The target was a toxin of the death-on-curing family, from a type II toxin-antitoxin system of a Chloroflexota bacterium, and the sequence used may be just one domain of the protein. The site combined helical residues (I51, A52, A53, L84, A99, F100, F102 and F103) with loop residues (P3, M4, D47, D49, G50 and the stretch from G88 to V93). The binder was a 114-residue nanobody. Every structure and binding outcome here was a computed prediction, with no assay behind it.

Target sequence: MTPMRRFPSIETVIQVHADLISQFGGVPGIRDAEALESALLRPWVGDYDGIAAEAAALMEGLFHYRPFYDGNKRTATAIGEIFLQGNGYFIAVDDIFDAFYFFVQ

Starting nanobody: QVQLVESGGGLVQVGGSLRLSCVVSGSIFSTSIIGWYRQAPGKRREMVADILPGGATIYAGSVKGRFTISRDNAKKTSYLQMNNVKPEDTGVYYCRLTGKRSYWGQGTQVTVSS

The two are predicted to dock like this:
């Protein structure tokens, strides 16, 4: 049996996005709620094996599905780190999105 | 076709050091995530460390600051440097190569003695 992962809730992602828009600017709000749900389900229902692959899938979905009007890259970056730390794993890089870029694409 | 061979396991005293190696055959080493996992008696297999193709490292909290994962793309080899080992580090250590599918080594036993 694979250990159960902790995935960020949709409410957490929405709050993180709102905080990032408040800090850095951009158009707030959800552009496509189905895209948001799909992005959050991607690592859960997909065939991703290992926490790094799951993190990459989550971040790719939040970036490429564009669930928000603005701030999708910043949100993906923050949520990827929250996912890793929430599962007891630590990454030390300046740009976590860049660290996963070649893996996801 | 892809094979992973771990080496370097053995007996090490508490507070000591041990270096594990994983040699990978196959052309996908440089584009893959390389990971080290361990399984202690009576426990589930857990990830200890990953190293991404670009060199970023991810550690479990239980080993952060004590273990260092590295990779040498020219030699198709990953290393796990284990420092300040503790009794809970005892287990079978597996090298893993992850991409669209996973490949596993056979494992190497590490036993930490007091």

Numbering ran sequentially along each chain, without an antibody scheme. At the outset, the binder's I33 in CDR1 lay against target F103, while its CDR2 placed L52 against A99 and F100, and I58 against Y89 and I91. Binder M47, Y59, A60, G61 and K64 lined the target's G88 to F90 segment, and R96 and S102 in CDR3 met target D49. Each round mutated the best design so far, called the template, and was compared with it.

Round 1 changed I to F at position 33 in CDR1, and the mutant underperformed in silico. The isoleucine had rested against target F103, whereas with phenylalanine the complex could not be modelled reliably. Two aromatic rings can pair well, but this spot may have lacked room for another. The starting design remained the template.

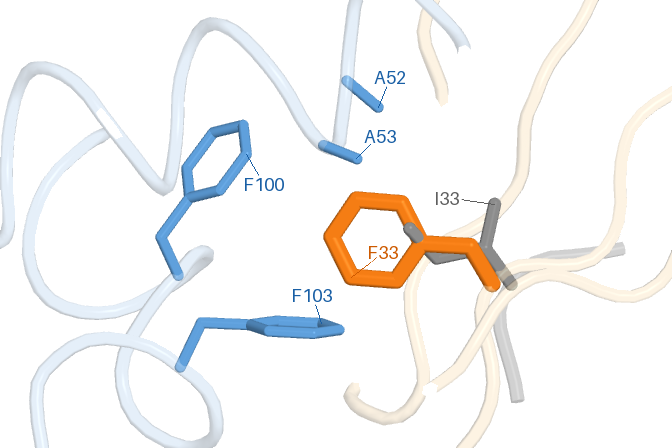
I to F at binder position 33 near target A52, A53, F100 and F103, with the old side chain gray, the new one orange and target residues blue. Each close-up shows one of several predicted models, with close polar atoms joined by dashes; some don't hold up in repeat predictions, and the text doesn't count them.

In round 2, Y to L at position 59 in CDR2 was predicted to be beneficial. Both residues made the same main-chain hydrogen bond with target F90, a bond that does not require a particular side chain. The contacts therefore left the gain unexplained. L59 was carried forward.

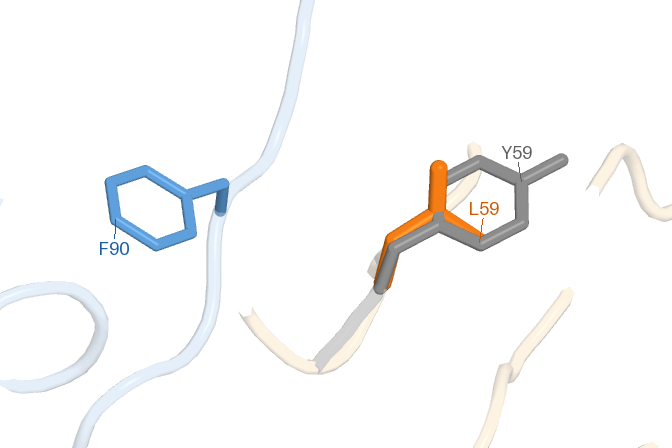
Y to L at binder position 59, beside target F90.

Round 3 combined A to S at position 56, I to L at 58 and R to F at 96, and the modelled interface deteriorated sharply. In the template, binder A56 grazed target I91, V93 and A99, I58 sat against A52, Y89 and I91, and R96 formed a salt bridge with D49 and a hydrogen bond to its backbone. The mutant had no dependable placement. Losing the charge pair was a plausible cause, but could not be separated from the CDR2 changes.

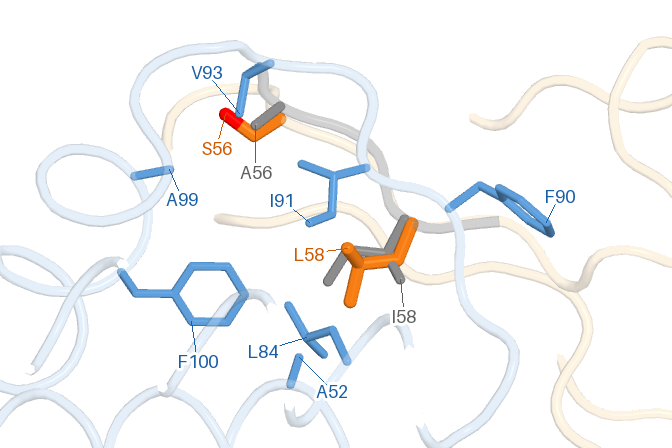
I to L at binder position 58 and A to S at 56, with target A52, L84, F90, I91, V93, A99 and F100.

G to L at position 54, in round 4, was predicted to be deleterious. This CDR2 glycine had no lasting contact with the target, and the leucine reached target F102. The added hydrophobic contact did not pay off, perhaps because the loop relied on backbone angles that glycine adopts more easily than other residues.

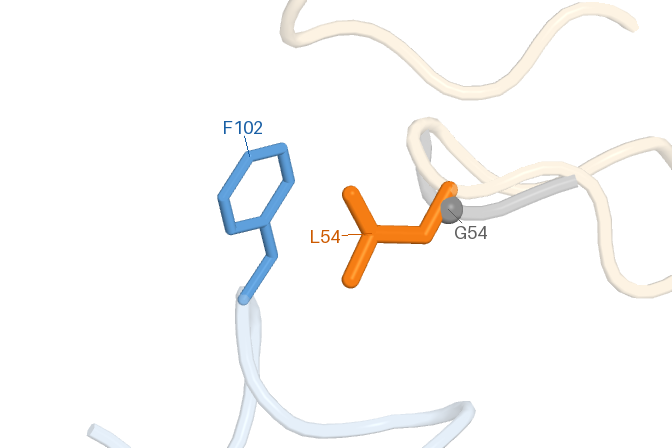
G to L at binder position 54, next to target F102.

Round 5 brought P to W at position 53, G to V at 54 and R to Y at 96, and the design underperformed badly in silico. Binder P53 had nestled against target F102 and F103, G54 had made no regular contact, and R96 had paired with D49. No trustworthy complex emerged afterwards. Crowding in CDR2, a stiffer backbone at 54 and the missing positive charge could each have contributed.

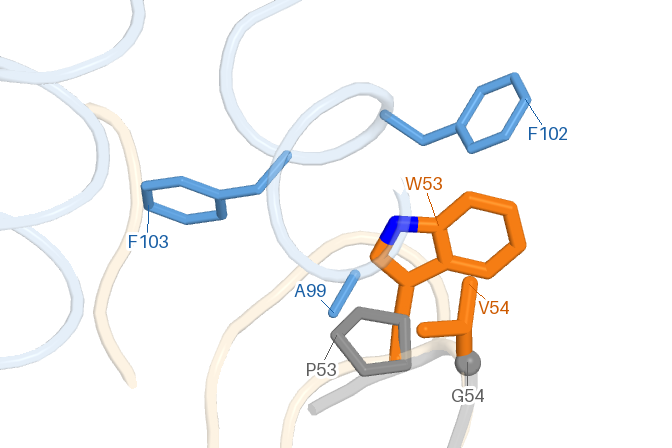
P to W at binder position 53 and G to V at 54, facing target A99, F102 and F103.

For round 6, the mutations were L to I at position 52, L to F at 59 and R to P at 96, and the modelled interface deteriorated. Binder I52 kept the leucine's contacts with target A99 and F100 and added F103, while F59 preserved the backbone bond to F90. Proline at 96 gave up the hold on D49. Elsewhere, binder I33 gained target A52 and A53, and binder M47 lost I51. The extra nonpolar contact may have been poor compensation for the salt bridge, although no mutation was isolated.

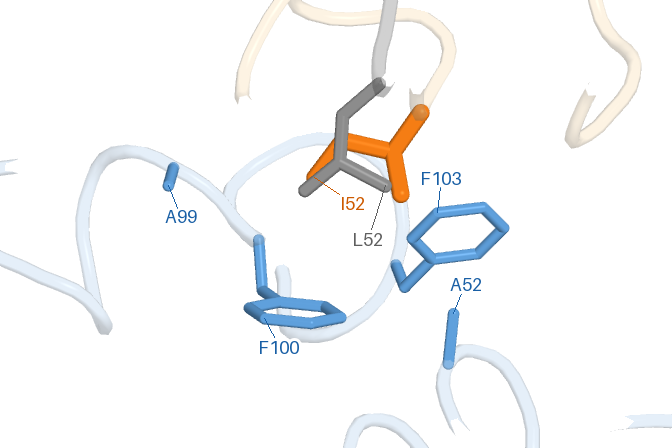
L to I at binder position 52, among target A52, A99, F100 and F103.

Round 7 tried L to F at position 52 alone, which was predicted to be strongly deleterious. The ring retained target A99 and F100 and extended to F103. Binder A56 also settled against target V93, I58 reached F100, and T57 formed a main-chain hydrogen bond with A92. These gains did not account for the result, though the rigid ring may have pushed CDR2 into a less comfortable fit.

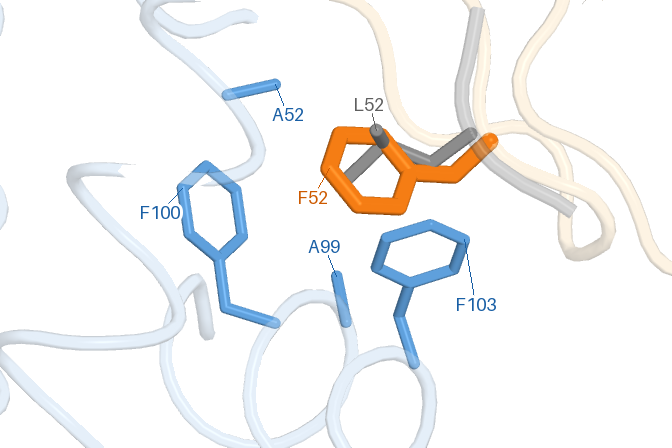
L to F at binder position 52, with target A52, A99, F100 and F103.

With I to M at position 58 in round 8, the modelled interface deteriorated severely. The isoleucine had fitted among target A52, Y89 and I91, but the methionine variant could not be placed with confidence. Both residues are hydrophobic, so shape probably mattered: isoleucine is compact and branched near the backbone, while methionine is long and flexible.

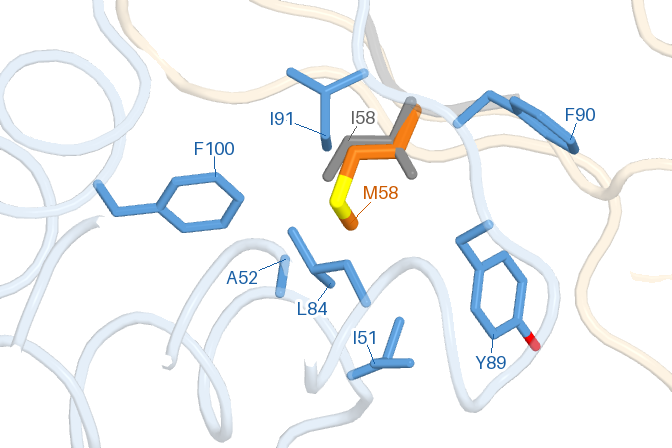
I to M at binder position 58, surrounded by target I51, A52, L84, Y89, F90, I91 and F100.

Round 9 made L to Q at position 52, L to F at 59 and T to Y at 98 in CDR3, and the mutant underperformed by a wide margin in silico. The nanobody docked differently. Binder Q52 left target A99 and F100 to lie against V45 and hydrogen bond to the backbone of S38. F59 lost the link to target F90, and position 98, which had only skimmed D49, now met R42. A polar amide may have suited the original hydrophobic patch poorly, but any of the mutations could have driven the move.

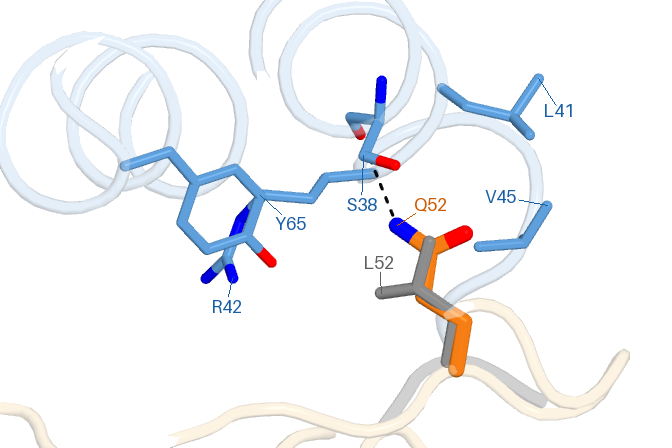
L to Q at binder position 52, with the old binder overlaid on the new pose near target S38, L41, R42, V45 and Y65.

A to L at position 56, in round 10, was predicted to be highly deleterious. Where the alanine had brushed target I91, V93 and A99, the leucine pressed against those residues as well as I96 and F100. Binder T57 gained a backbone bond to target A92, but I58 lost I91 while picking up F100. The larger side chain may have filled its own niche at the cost of displacing I58.

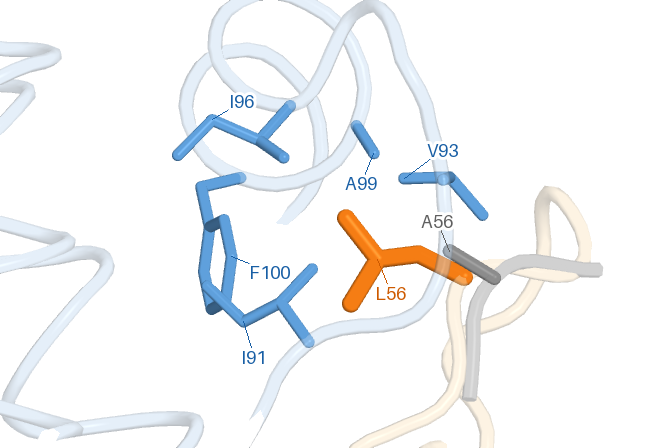
A to L at binder position 56, against target I91, V93, I96, A99 and F100.

Round 11 changed P to S at position 53, A to R at 56 and T to A at 57, and the modelled interface deteriorated drastically. Binder P53 had contacted target F102 and F103, A56 had lightly met I91, V93 and A99, and T57 had skirted F90, I91 and A92. The new complex was too uncertain to interpret. A long, charged arginine seemed ill suited to the nonpolar space at 56, though it was never tested alone.

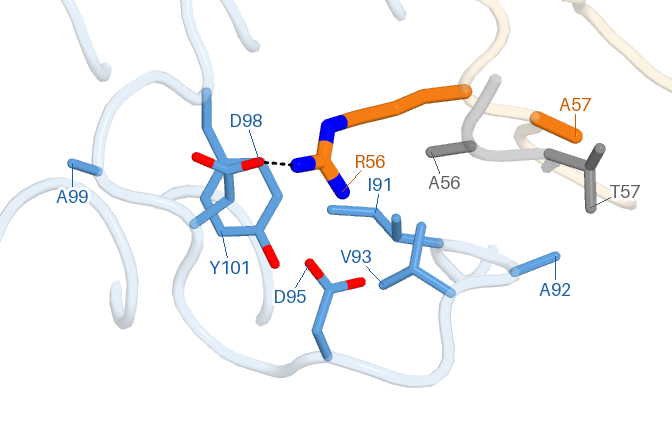
A to R at binder position 56 and T to A at 57, near target I91, A92, V93, D95, D98, A99 and Y101.

In round 12, R to K at position 96 outperformed the template in silico. Lysine kept the salt bridge to target D49 but dropped the arginine's hydrogen bond to that residue's backbone. This suggested that the charge was the useful feature, and that the slimmer lysine may have delivered it with an easier fit. K96 joined L59 in the template.

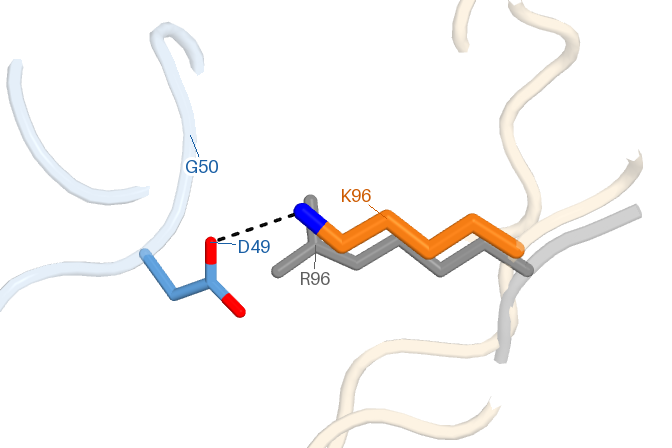
R to K at binder position 96, beside target D49 and G50.

I to V at position 34 in CDR1, tested in round 13, was predicted to be neutral. Neither residue engaged the target consistently, so trimming a methyl group here probably had little bearing on the interface. The template kept I34.

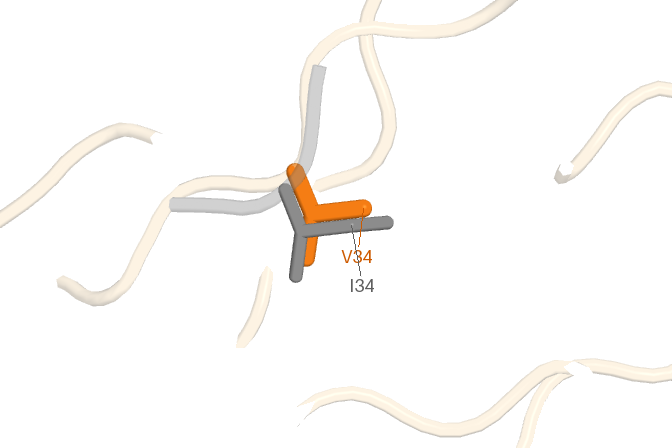
I to V at binder position 34, with no target residue close enough to be drawn.

Round 14 combined I to T at position 28 in CDR1, T to M at 57 in CDR2 and R to P at 101 in CDR3, and the modelled interface improved. Binder positions 28 and 101 had no sustained target contact before or after. T57, which in this template had a backbone bond to target A92, gave way to a methionine that only brushed F90, I91 and A92. Binder I33 gained contact with target A52. The contacts offered no clear explanation and no single mutation could be credited, so all three went forward as a set.

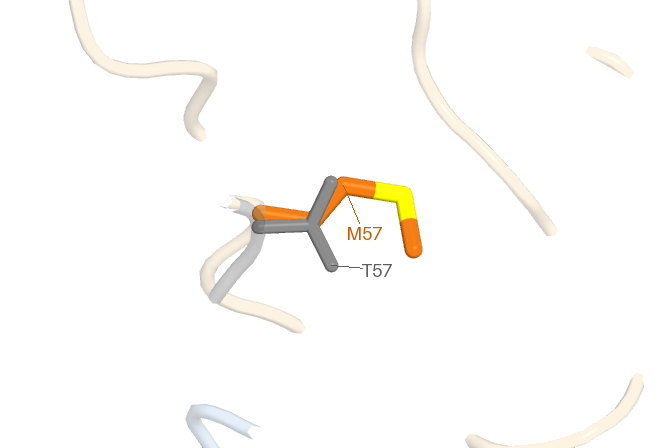
T to M at binder position 57, with no target residue near enough to be shown.

Round 15 tested P to S at position 53 by itself, and it underperformed in silico. The proline ring had lain against target F102 and F103, and serine held on to neither. Proline probably supplied both a nonpolar face for those aromatic rings and a restraint on the loop's shape.

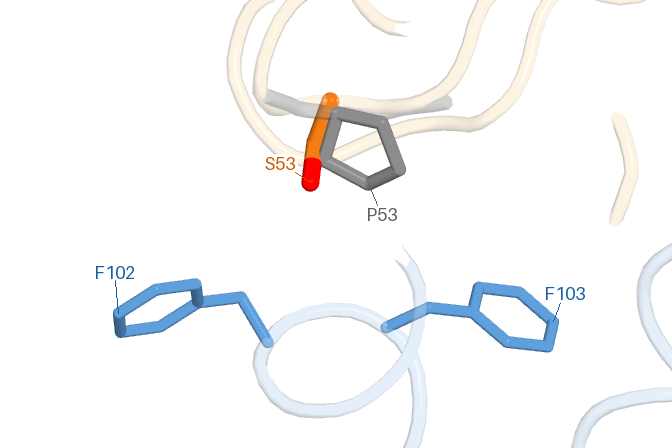
P to S at binder position 53, opposite target F102 and F103.

L to Y at position 52, in round 16, was predicted to be deleterious. The tyrosine left target A99 and F100 for A52 and F102, and hydrogen bonded to the backbone of target A52. Binder D50 also reached that alanine, and M57 gained side-chain and backbone contact with target A92. However, binder P53 lost F103 and I58 lost I91, suggesting that the ring was accommodated at its neighbours' expense.

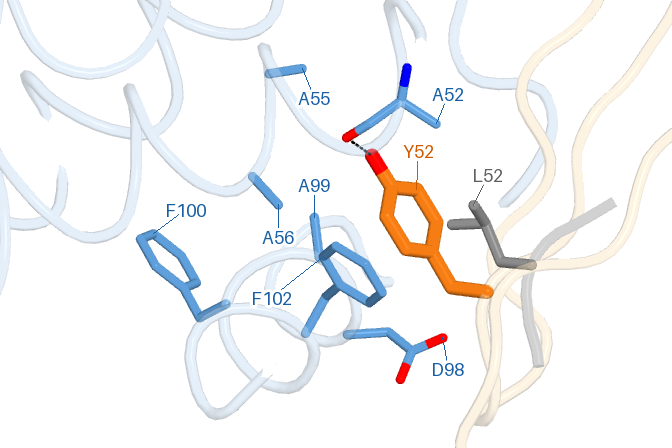
Binder position 52 changed from L to Y, with target A52, A55, A56, D98, A99, F100 and F102.

Round 17 swapped K to R at position 100 in CDR3, and the modelled interface was essentially no better or worse. The lysine had only glanced off target D47, while the arginine hydrogen bonded to its backbone. At the edge of the site, such a bond may have offered little over bonding to water. K100 stayed.

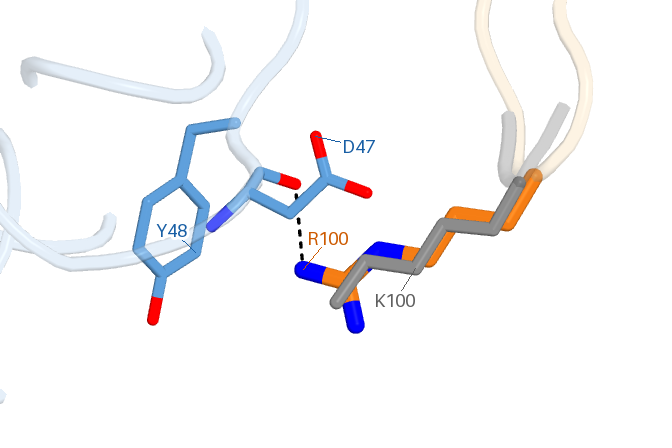
K to R at binder position 100, near target D47 and Y48.

In round 18, L to W at position 52 underperformed heavily in silico. The tryptophan abandoned target A99 and F100 and lay against target A52 and A56. Binder M57 gained packing and a backbone bond with target A92, and L59 leaned on F90, but I33 lost target A52 and I58 lost I91. Like the other aromatics here, the indole seemed to rearrange a fit that leucine already satisfied.

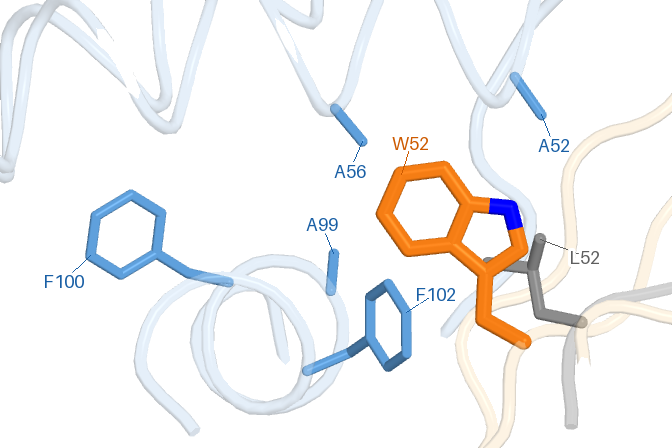
L to W at binder position 52, with target A52, A56, A99, F100 and F102.

The best design overall was the template from round 14, which carried T28, M57, L59, K96 and P101. It far outperformed the starting nanobody in silico, and its interface was modelled with confidence.

Final nanobody: QVQLVESGGGLVQVGGSLRLSCVVSGSTFSTSIIGWYRQAPGKRREMVADILPGGAMILAGSVKGRFTISRDNAKKTSYLQMNNVKPEDTGVYYCKLTGKPSYWGQGTQVTVSS

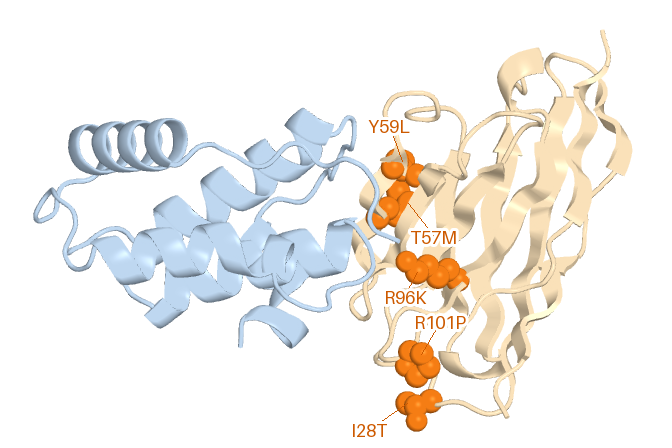
The whole final complex, with the target pale blue, the binder pale orange and side chains that differ from the start as orange spheres.

For this target, the predictions favored a hydrophobic core of closely fitting aliphatic side chains. On the binder, that meant isoleucine at 33 against target A52 and F103, leucine at 52 against A99 and F100, proline at 53 against F102 and F103, and isoleucine at 58 among A52, L84, Y89 and I91. Beside this core, the main chain of binder L59 and G61 bonded to target F90 and G88, with leucine preferred over tyrosine at 59. Framework residues M47, A60 and K64, which were never varied, covered target I51, Y89 and F90. At target D49, the models favored a positive charge from binder position 96, lysine over arginine, with S102 adding a hydrogen bond.

The predictions argued against aromatics at binder positions 33 and 52, serine at 53, methionine at 58, and enlarging G54 or A56. Every design without the charge at 96 also fared worse, though each carried other mutations. Extra contacts were a poor guide, particularly when they came with the loss of the contact between binder I58 and target I91.